# Side-chain replacements in a minibinder against a GIY-YIG domain-containing protein

Target, a GIY-YIG domain-containing protein (possibly a single domain of it): MKTYFVYIVKCKDNSFYTGVTSNLELRIDQHNFGIKPDSYTFKRRPVELVWSEGFSQVDQAILWEKKIKGWSRRKKIALIESNWDDLVLFSKNYTQFGNKINE

Starting minibinder, 63 residues: MSEEEQKEIMKIFIWFLSKYPNDPEAKEFIKLAEEFLKNPSDEEFNKLQEMLPKTFDYILDSQ

Computed backbone of the complex, before any changes:
């Protein structure tokens, strides 16, 4: 049984990078060693792992990587802080226009 | 799973693997995935889904 990780690193400039790997520790070390000079993280080293989630199926990991990569900074911070209620709220507020209880 | 959902998932796999344009395993998967989009079937979808972990691991080990 193999585990696939979707992860978020926080870069030196406080930006976030989302990736997927089967070996989380090795991938973070690779980012910081700078083995890929054309990567987003190369110029923004050091990076710090701030969130990860394990999946048993690689297709689910890839789907979630794409989904999270497209999220706003606010949604990513909510995920990192495990603030599930804020994440749901941010995702639904535009579809609930006119609701006086929602912001 | 509907045919449209299978196609959307396969397009996401192509998106992911297109980031490795010189990897021969990624090229082969993309070729087969594009053929699936032209003639979808549950059997071919399941075959590609079963192939994906090895393609993924090969690419990551090459990085």

The target site included a helical stretch in which nonpolar Val58, Ile62 and Leu63 lay among charged Asp59, Glu65, Lys66 and Lys69. Strands contributed Tyr4 and Val20, another helical segment Arg27 and Gln30, and loops Lys2, Ser22, Lys36 and Gln57. All structures and binding effects were computed, and none was tested experimentally.

Each mutant was compared with the incumbent, the best design up to that point. The first incumbent was the starting design, which could not be placed reliably on the target.

## F56L

Computationally, the binder carrying F56L bound less favorably than the incumbent. The replacement exchanged an aromatic ring in binder helix 3 for a smaller aliphatic group. Neither design had a dependable pose, so contacts could not explain the difference.

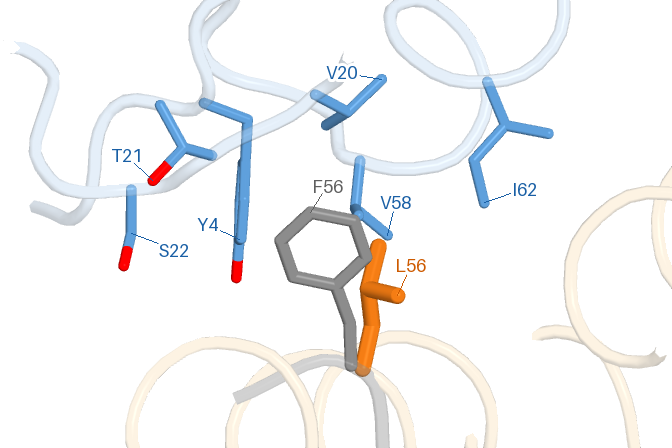
F56L, with the old side chain in gray, the new one in orange, and target residues including Tyr4, Val20, Val58 and Ile62 in blue. Dashes in these pictures mark polar contacts in a single prediction; only those that persist from model to model count as bonds in the text.

## W15A

Checked in silico, W15A looked like a downgrade. It reduced the large indole side chain in binder helix 1 to a methyl group. Lost nonpolar surface was a possible cause, although the binding mode remained undefined.

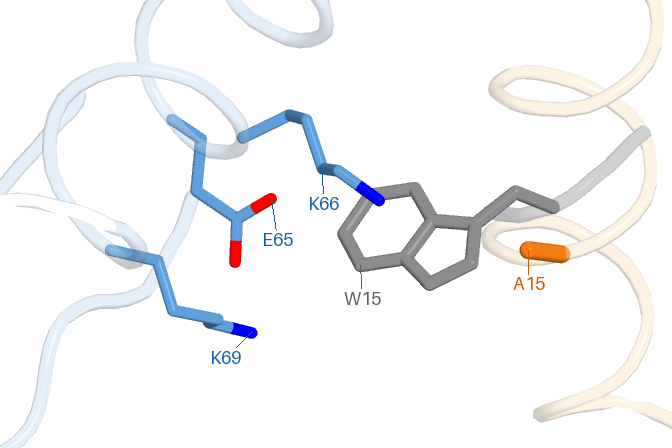
W15A with target Glu65, Lys66 and Lys69.

## F56W

The F56W mutant was predicted to be a worse binder, again without a settled position on the target. Both a smaller and a larger side chain had now fallen short of binder Phe56, suggesting that its size or shape mattered.

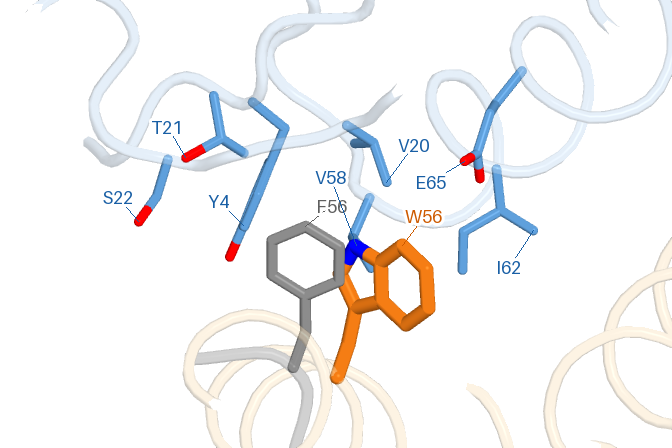
F56W with target residues including Tyr4, Val20, Val58, Ile62 and Glu65.

## W15I/F56L

Engineered into the incumbent, W15I/F56L loosened predicted binding. Aromatic residues in binder helices 1 and 3 both became aliphatic, and the pose stayed uncertain. Because F56L had been unfavorable alone, the loss could not be assigned to W15I.

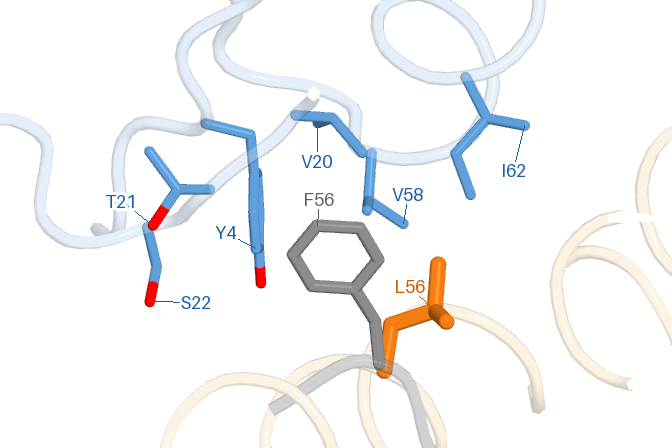
The F56L replacement of this pair, with target residues including Tyr4, Val20, Val58 and Ile62.

## L60P

With L60P included, the binder was expected to underperform the incumbent. Proline lacks a backbone amide hydrogen and may have disturbed the end of binder helix 3, but no trustworthy complex supported this inference.

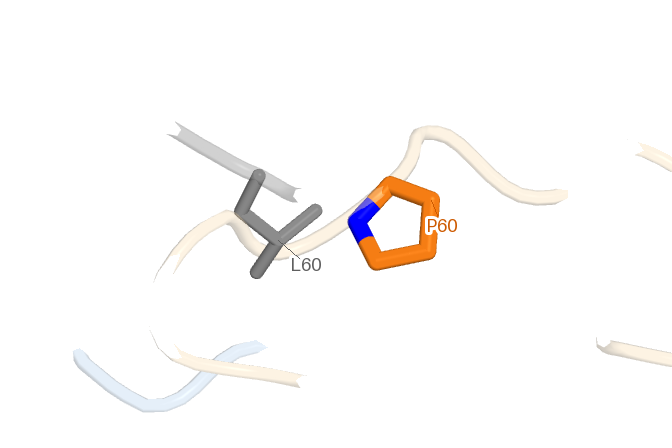
L60P, with the old binder laid onto the new pose and no target residue close enough to draw.

## I12Y

In the calculations, I12Y compared unfavorably with the incumbent. It put a bulky phenol in place of a branched aliphatic side chain in binder helix 1. The interface remained unresolved, leaving crowding as only a possible explanation.

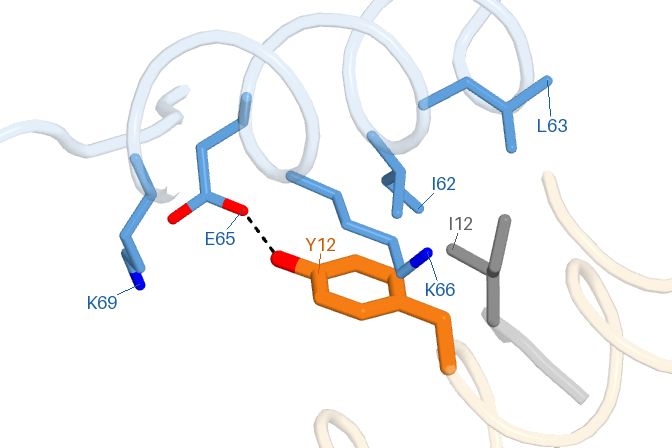
I12Y with target Ile62, Leu63, Glu65, Lys66 and Lys69.

## I12Q

Examined in silico, I12Q appeared to be a step down, and its placement was unreliable. Glutamine, like tyrosine, is longer and more polar than isoleucine, and either property might have been unwelcome at binder position 12.

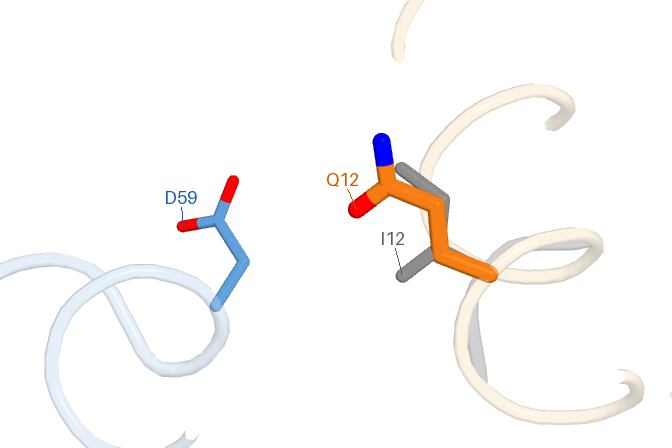
I12Q, with the old binder laid onto the new pose, and target Asp59.

## F16N

Modeling marked F16N as a poorer binder. A hydrophobic ring in binder helix 1 gave way to a small amide with low helix propensity. Without a credible pose, effects on folding and on target contact could not be distinguished.

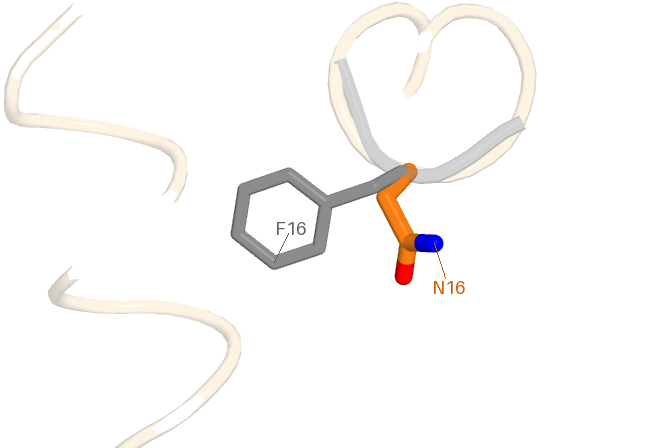
F16N, with the old binder superimposed on the new pose and no target residue within drawing range.

## D57V

Introducing D57V weakened computed binding. The replacement removed a negative charge from binder helix 3 and added a β-branched, nonpolar group. The complex was still too uncertain to identify a lost interaction.

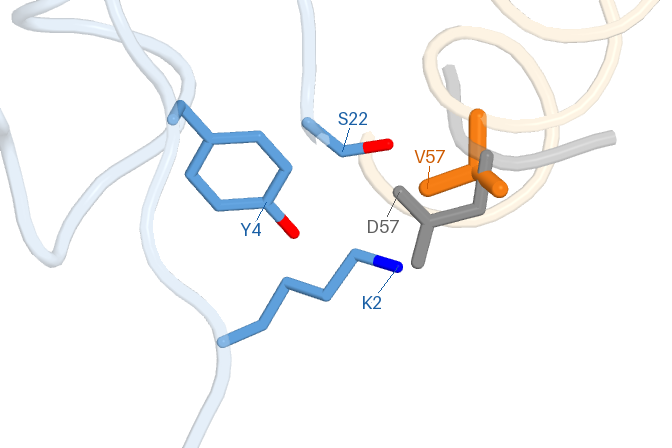
D57V with target Lys2, Tyr4 and Ser22.

## Q49Y

With Q49Y present, the binder was predicted to trail the incumbent. Exchanging an amide for a phenol in binder helix 3 produced no well-defined interface, and the result had no evident structural explanation.

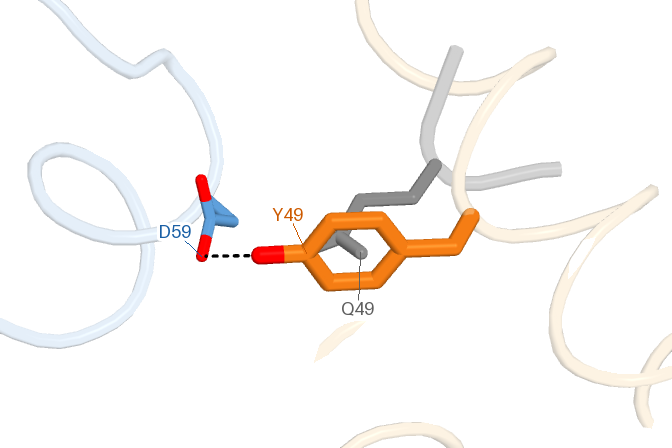
Q49Y with target Asp59.

## K19Y/L52R

Computationally, the K19Y/L52R mutant bound less well than the incumbent. It removed a positive charge from binder helix 1 and placed one at a formerly hydrophobic position in helix 3. Neither replacement was isolated and the pose remained doubtful. The starting design stayed the incumbent.

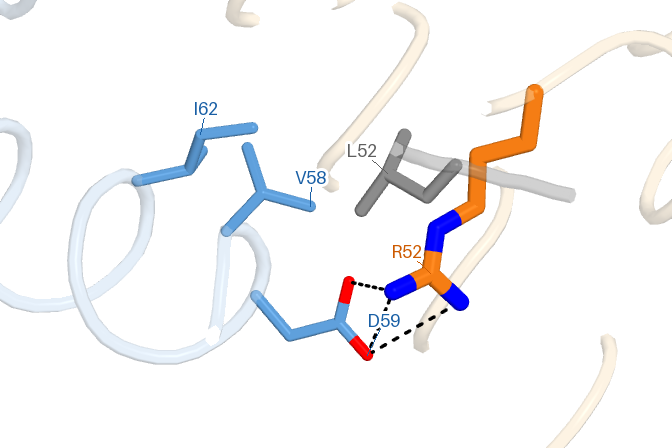
The L52R replacement of this pair, with target Val58, Asp59 and Ile62.

## I12A

Checked in silico, I12A looked like an upgrade. The binder now adopted a well-defined pose, in which Ala12 of helix 1 rested against target Leu63.

Isoleucine, tyrosine and glutamine had all fared worse than alanine here, suggesting that space was limited. A methyl group could provide nonpolar contact while letting the binder and target helices approach closely, and the high helix propensity of alanine may also have helped. I12A was carried forward.

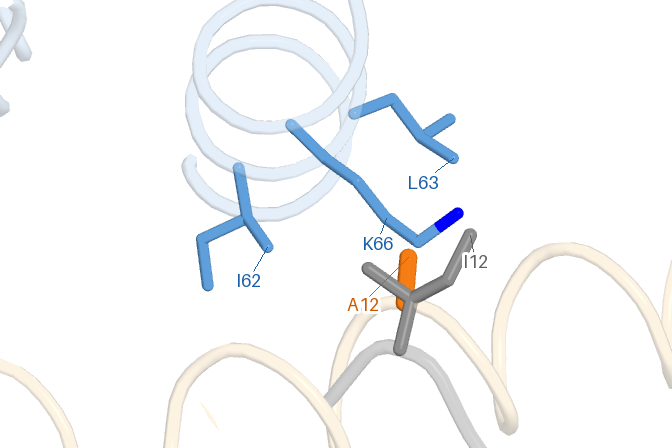
I12A with target Ile62, Leu63 and Lys66.

## D57E

The D57E mutant was predicted to be a better binder and became the incumbent. Binder Asp57, in helix 3, had lain against target Lys2 and formed a salt bridge with it, and Glu57 did the same. The contacts therefore did not explain the gain, although the extra methylene might have eased the geometry of the ion pair in this background.

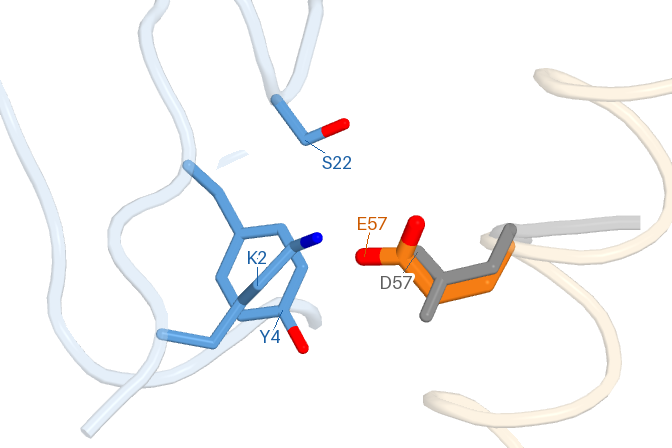
D57E with target Lys2, Tyr4 and Ser22.

## F13M

Engineered into the incumbent, F13M tightened predicted binding and was retained. Met13, in binder helix 1, contacted target Asp59 and Ile62 just as phenylalanine had.

The differences lay elsewhere. Binder Ile9 gained contact with target Asp59, binder Leu60 met target Tyr4, and binder Gln63 formed a hydrogen bond to target Arg27. Binder Leu52 and Pro53 both lost contact with target Val58. The narrower, more flexible methionine may have allowed the binder to settle differently across the site.

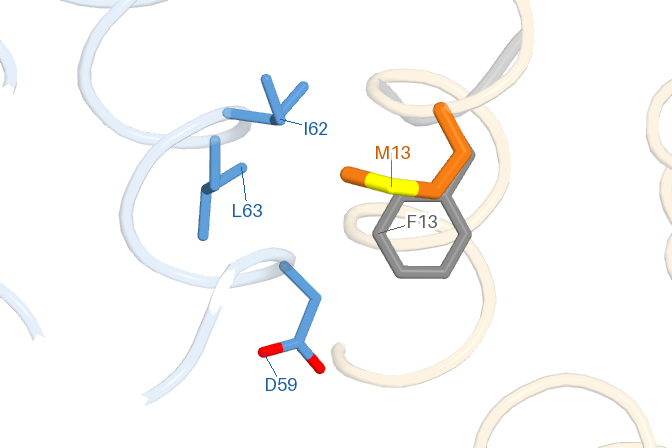
F13M with target Asp59, Ile62 and Leu63.

## W15A in the I12A/F13M/D57E background

With W15A included, the binder was expected to fall far short of the incumbent. Binder Trp15 had lain against target Glu65, Lys66 and Lys69, whereas Ala15 made no persistent contact. Binder Ala12 also lost its contact with target Leu63.

Although charged at their tips, glutamate and lysine have aliphatic stems that a broad indole ring can cover. Removing that cover probably loosened the neighboring part of helix 1 as well. Trp15 was kept.

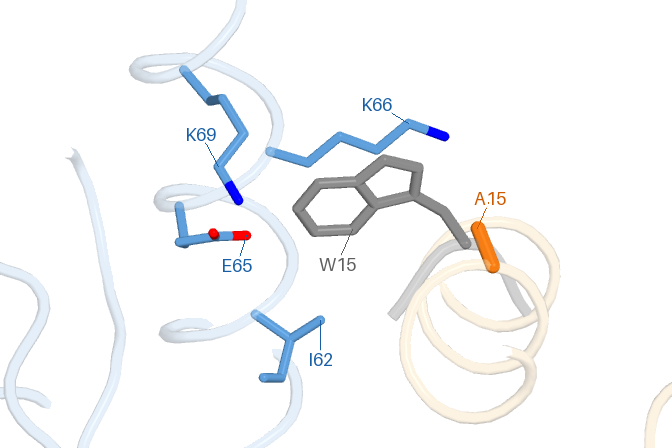
W15A with target Ile62, Glu65, Lys66 and Lys69.

## Q49Y/E57D

Computationally, the binder carrying Q49Y/E57D bound more favorably than the incumbent. Binder Tyr49 preserved the hydrogen bond that Gln49 had made to target Asp59 and also packed against that residue, as a ring bearing a hydroxyl can. In the incumbent's model, which now included F13M, binder Glu57 only grazed target Tyr4. The restored Asp57 lay against target Lys2 and Tyr4, forming a salt bridge with the former and a hydrogen bond with the latter.

Elsewhere, binder Trp15 gained contact with target Ile62, and binder Phe16 with target Glu65. Binder Glu8 lost a salt bridge to target Lys67, and binder Ile9 and Leu52 no longer packed against target Asp59.

Both replacements were carried forward, but neither could be credited alone. Q49Y had been unfavorable in the starting design, and Glu57 had earlier outranked Asp57, so the preferences apparently depended on the surrounding sequence.

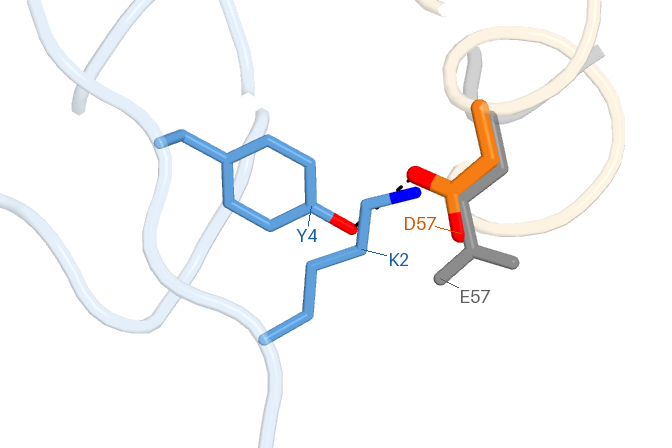
The E57D replacement of this pair, with target Lys2 and Tyr4.

## D57Y

Assessed in silico, D57Y looked like a severe downgrade and was not kept. Binder Tyr57 still touched target Lys2, but the salt bridge disappeared, together with the packing and hydrogen bond to target Tyr4. A new contact between binder Ile9 and target Leu63 evidently did not compensate. Along with the earlier D57V result, this suggested that the position needed a carboxylate to pair with the target lysine.

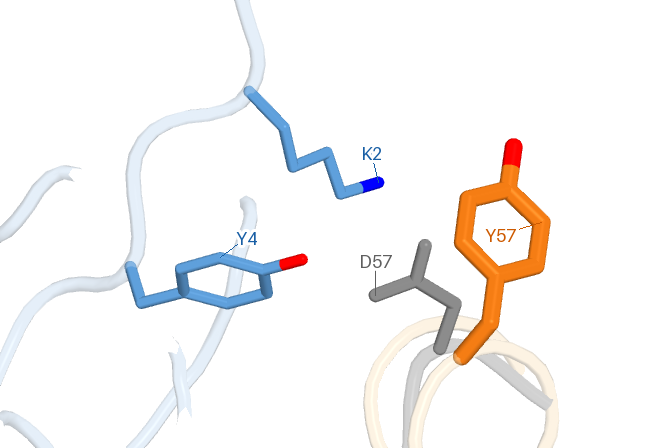
D57Y with target Lys2 and Tyr4.

## I9A

Modeling marked I9A as a far worse binder, and it was set aside. Ile9, in binder helix 1, had made only glancing contact with target Asp59 and Leu63, yet the alanine mutant could no longer be positioned reliably. Such marginal contacts did not account for so large a loss. The side chain may have supported the binder's own packing or sheltered the edge of the interface.

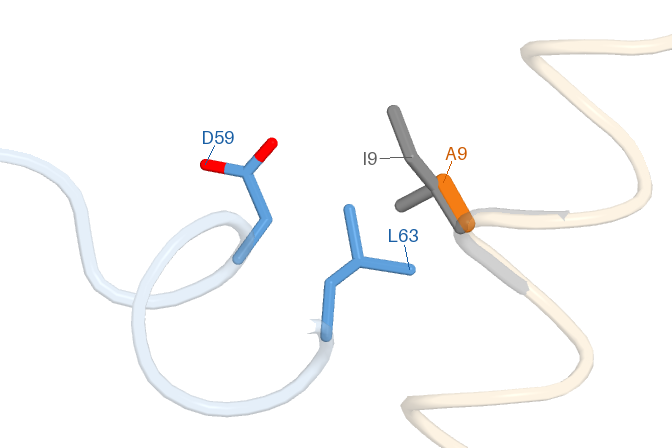
I9A, with the mutant laid onto the earlier design's pose, and target Asp59 and Leu63.

## I9V

Engineered into the incumbent, I9V left predicted binding about the same. Binder Val9 brushed target Asp59 and Leu63 much as isoleucine had. A branched hydrophobic side chain thus appeared sufficient where a methyl group was not. With no clear advantage for valine, Ile9 was retained.

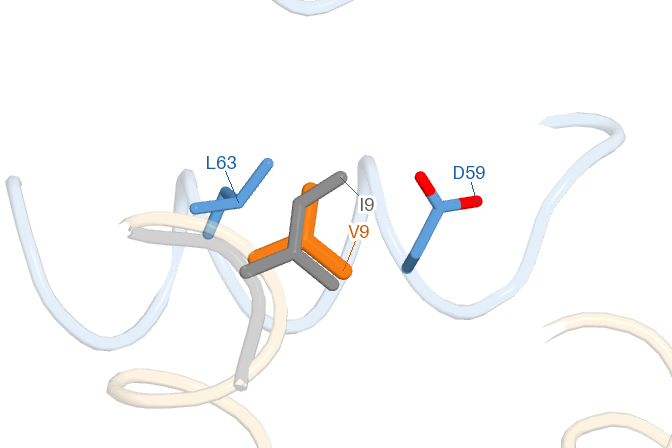
I9V with target Asp59 and Leu63.

## The I12A/F13M/Q49Y design

Best design overall: MSEEEQKEIMKAMIWFLSKYPNDPEAKEFIKLAEEFLKNPSDEEFNKLYEMLPKTFDYILDSQ

This design differed from the start by I12A/F13M/Q49Y, binder position 57 having returned to aspartate. It was predicted to bind far better than the starting design, and its interface was modeled with confidence.

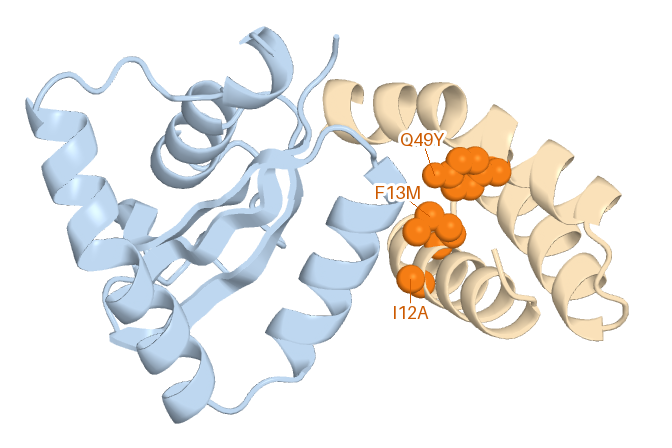
The whole final complex, with the target in pale blue, the binder in pale orange, and side chains that differ from the start as orange spheres.

## What the predictions favored against this target

On binder helix 1, the predictions favored a small residue among larger hydrophobic ones. Ala12, together with binder Glu8, sat against target Leu63, while flexible Met13 met target Asp59 and Ile62. Binder Trp15 spread over target Ile62, Glu65, Lys66 and Lys69, and binder Phe16 contacted target Val20, Ile62 and Glu65. Binder position 9 accepted either isoleucine or valine. Binder Lys19 paired with target Glu65 but lay near the like charge of target Lys69, and it was never varied alone.

On binder helix 3, the favored arrangement combined nonpolar packing with polar contacts. Phe56 covered target Val58 and Ile62, Leu60 covered target Tyr4 and Val20, and Tyr49 hydrogen-bonded to target Asp59. Binder position 57 called for an acidic side chain facing target Lys2, with aspartate also engaging target Tyr4. Toward the C-terminus, binder Asp61 bridged to target Lys2 and hydrogen-bonded to target Ser22, and binder Gln63 hydrogen-bonded to target Lys36, although neither position was varied.

The largest predicted penalties came from truncating binder Trp15 or Ile9 to alanine and from replacing Asp57 with tyrosine. The predictions also disfavored tyrosine or glutamine at binder position 12, asparagine at 16, leucine or tryptophan at 56, valine at 57 and proline at 60, although those mutants were examined only in a background that lacked a reliable pose.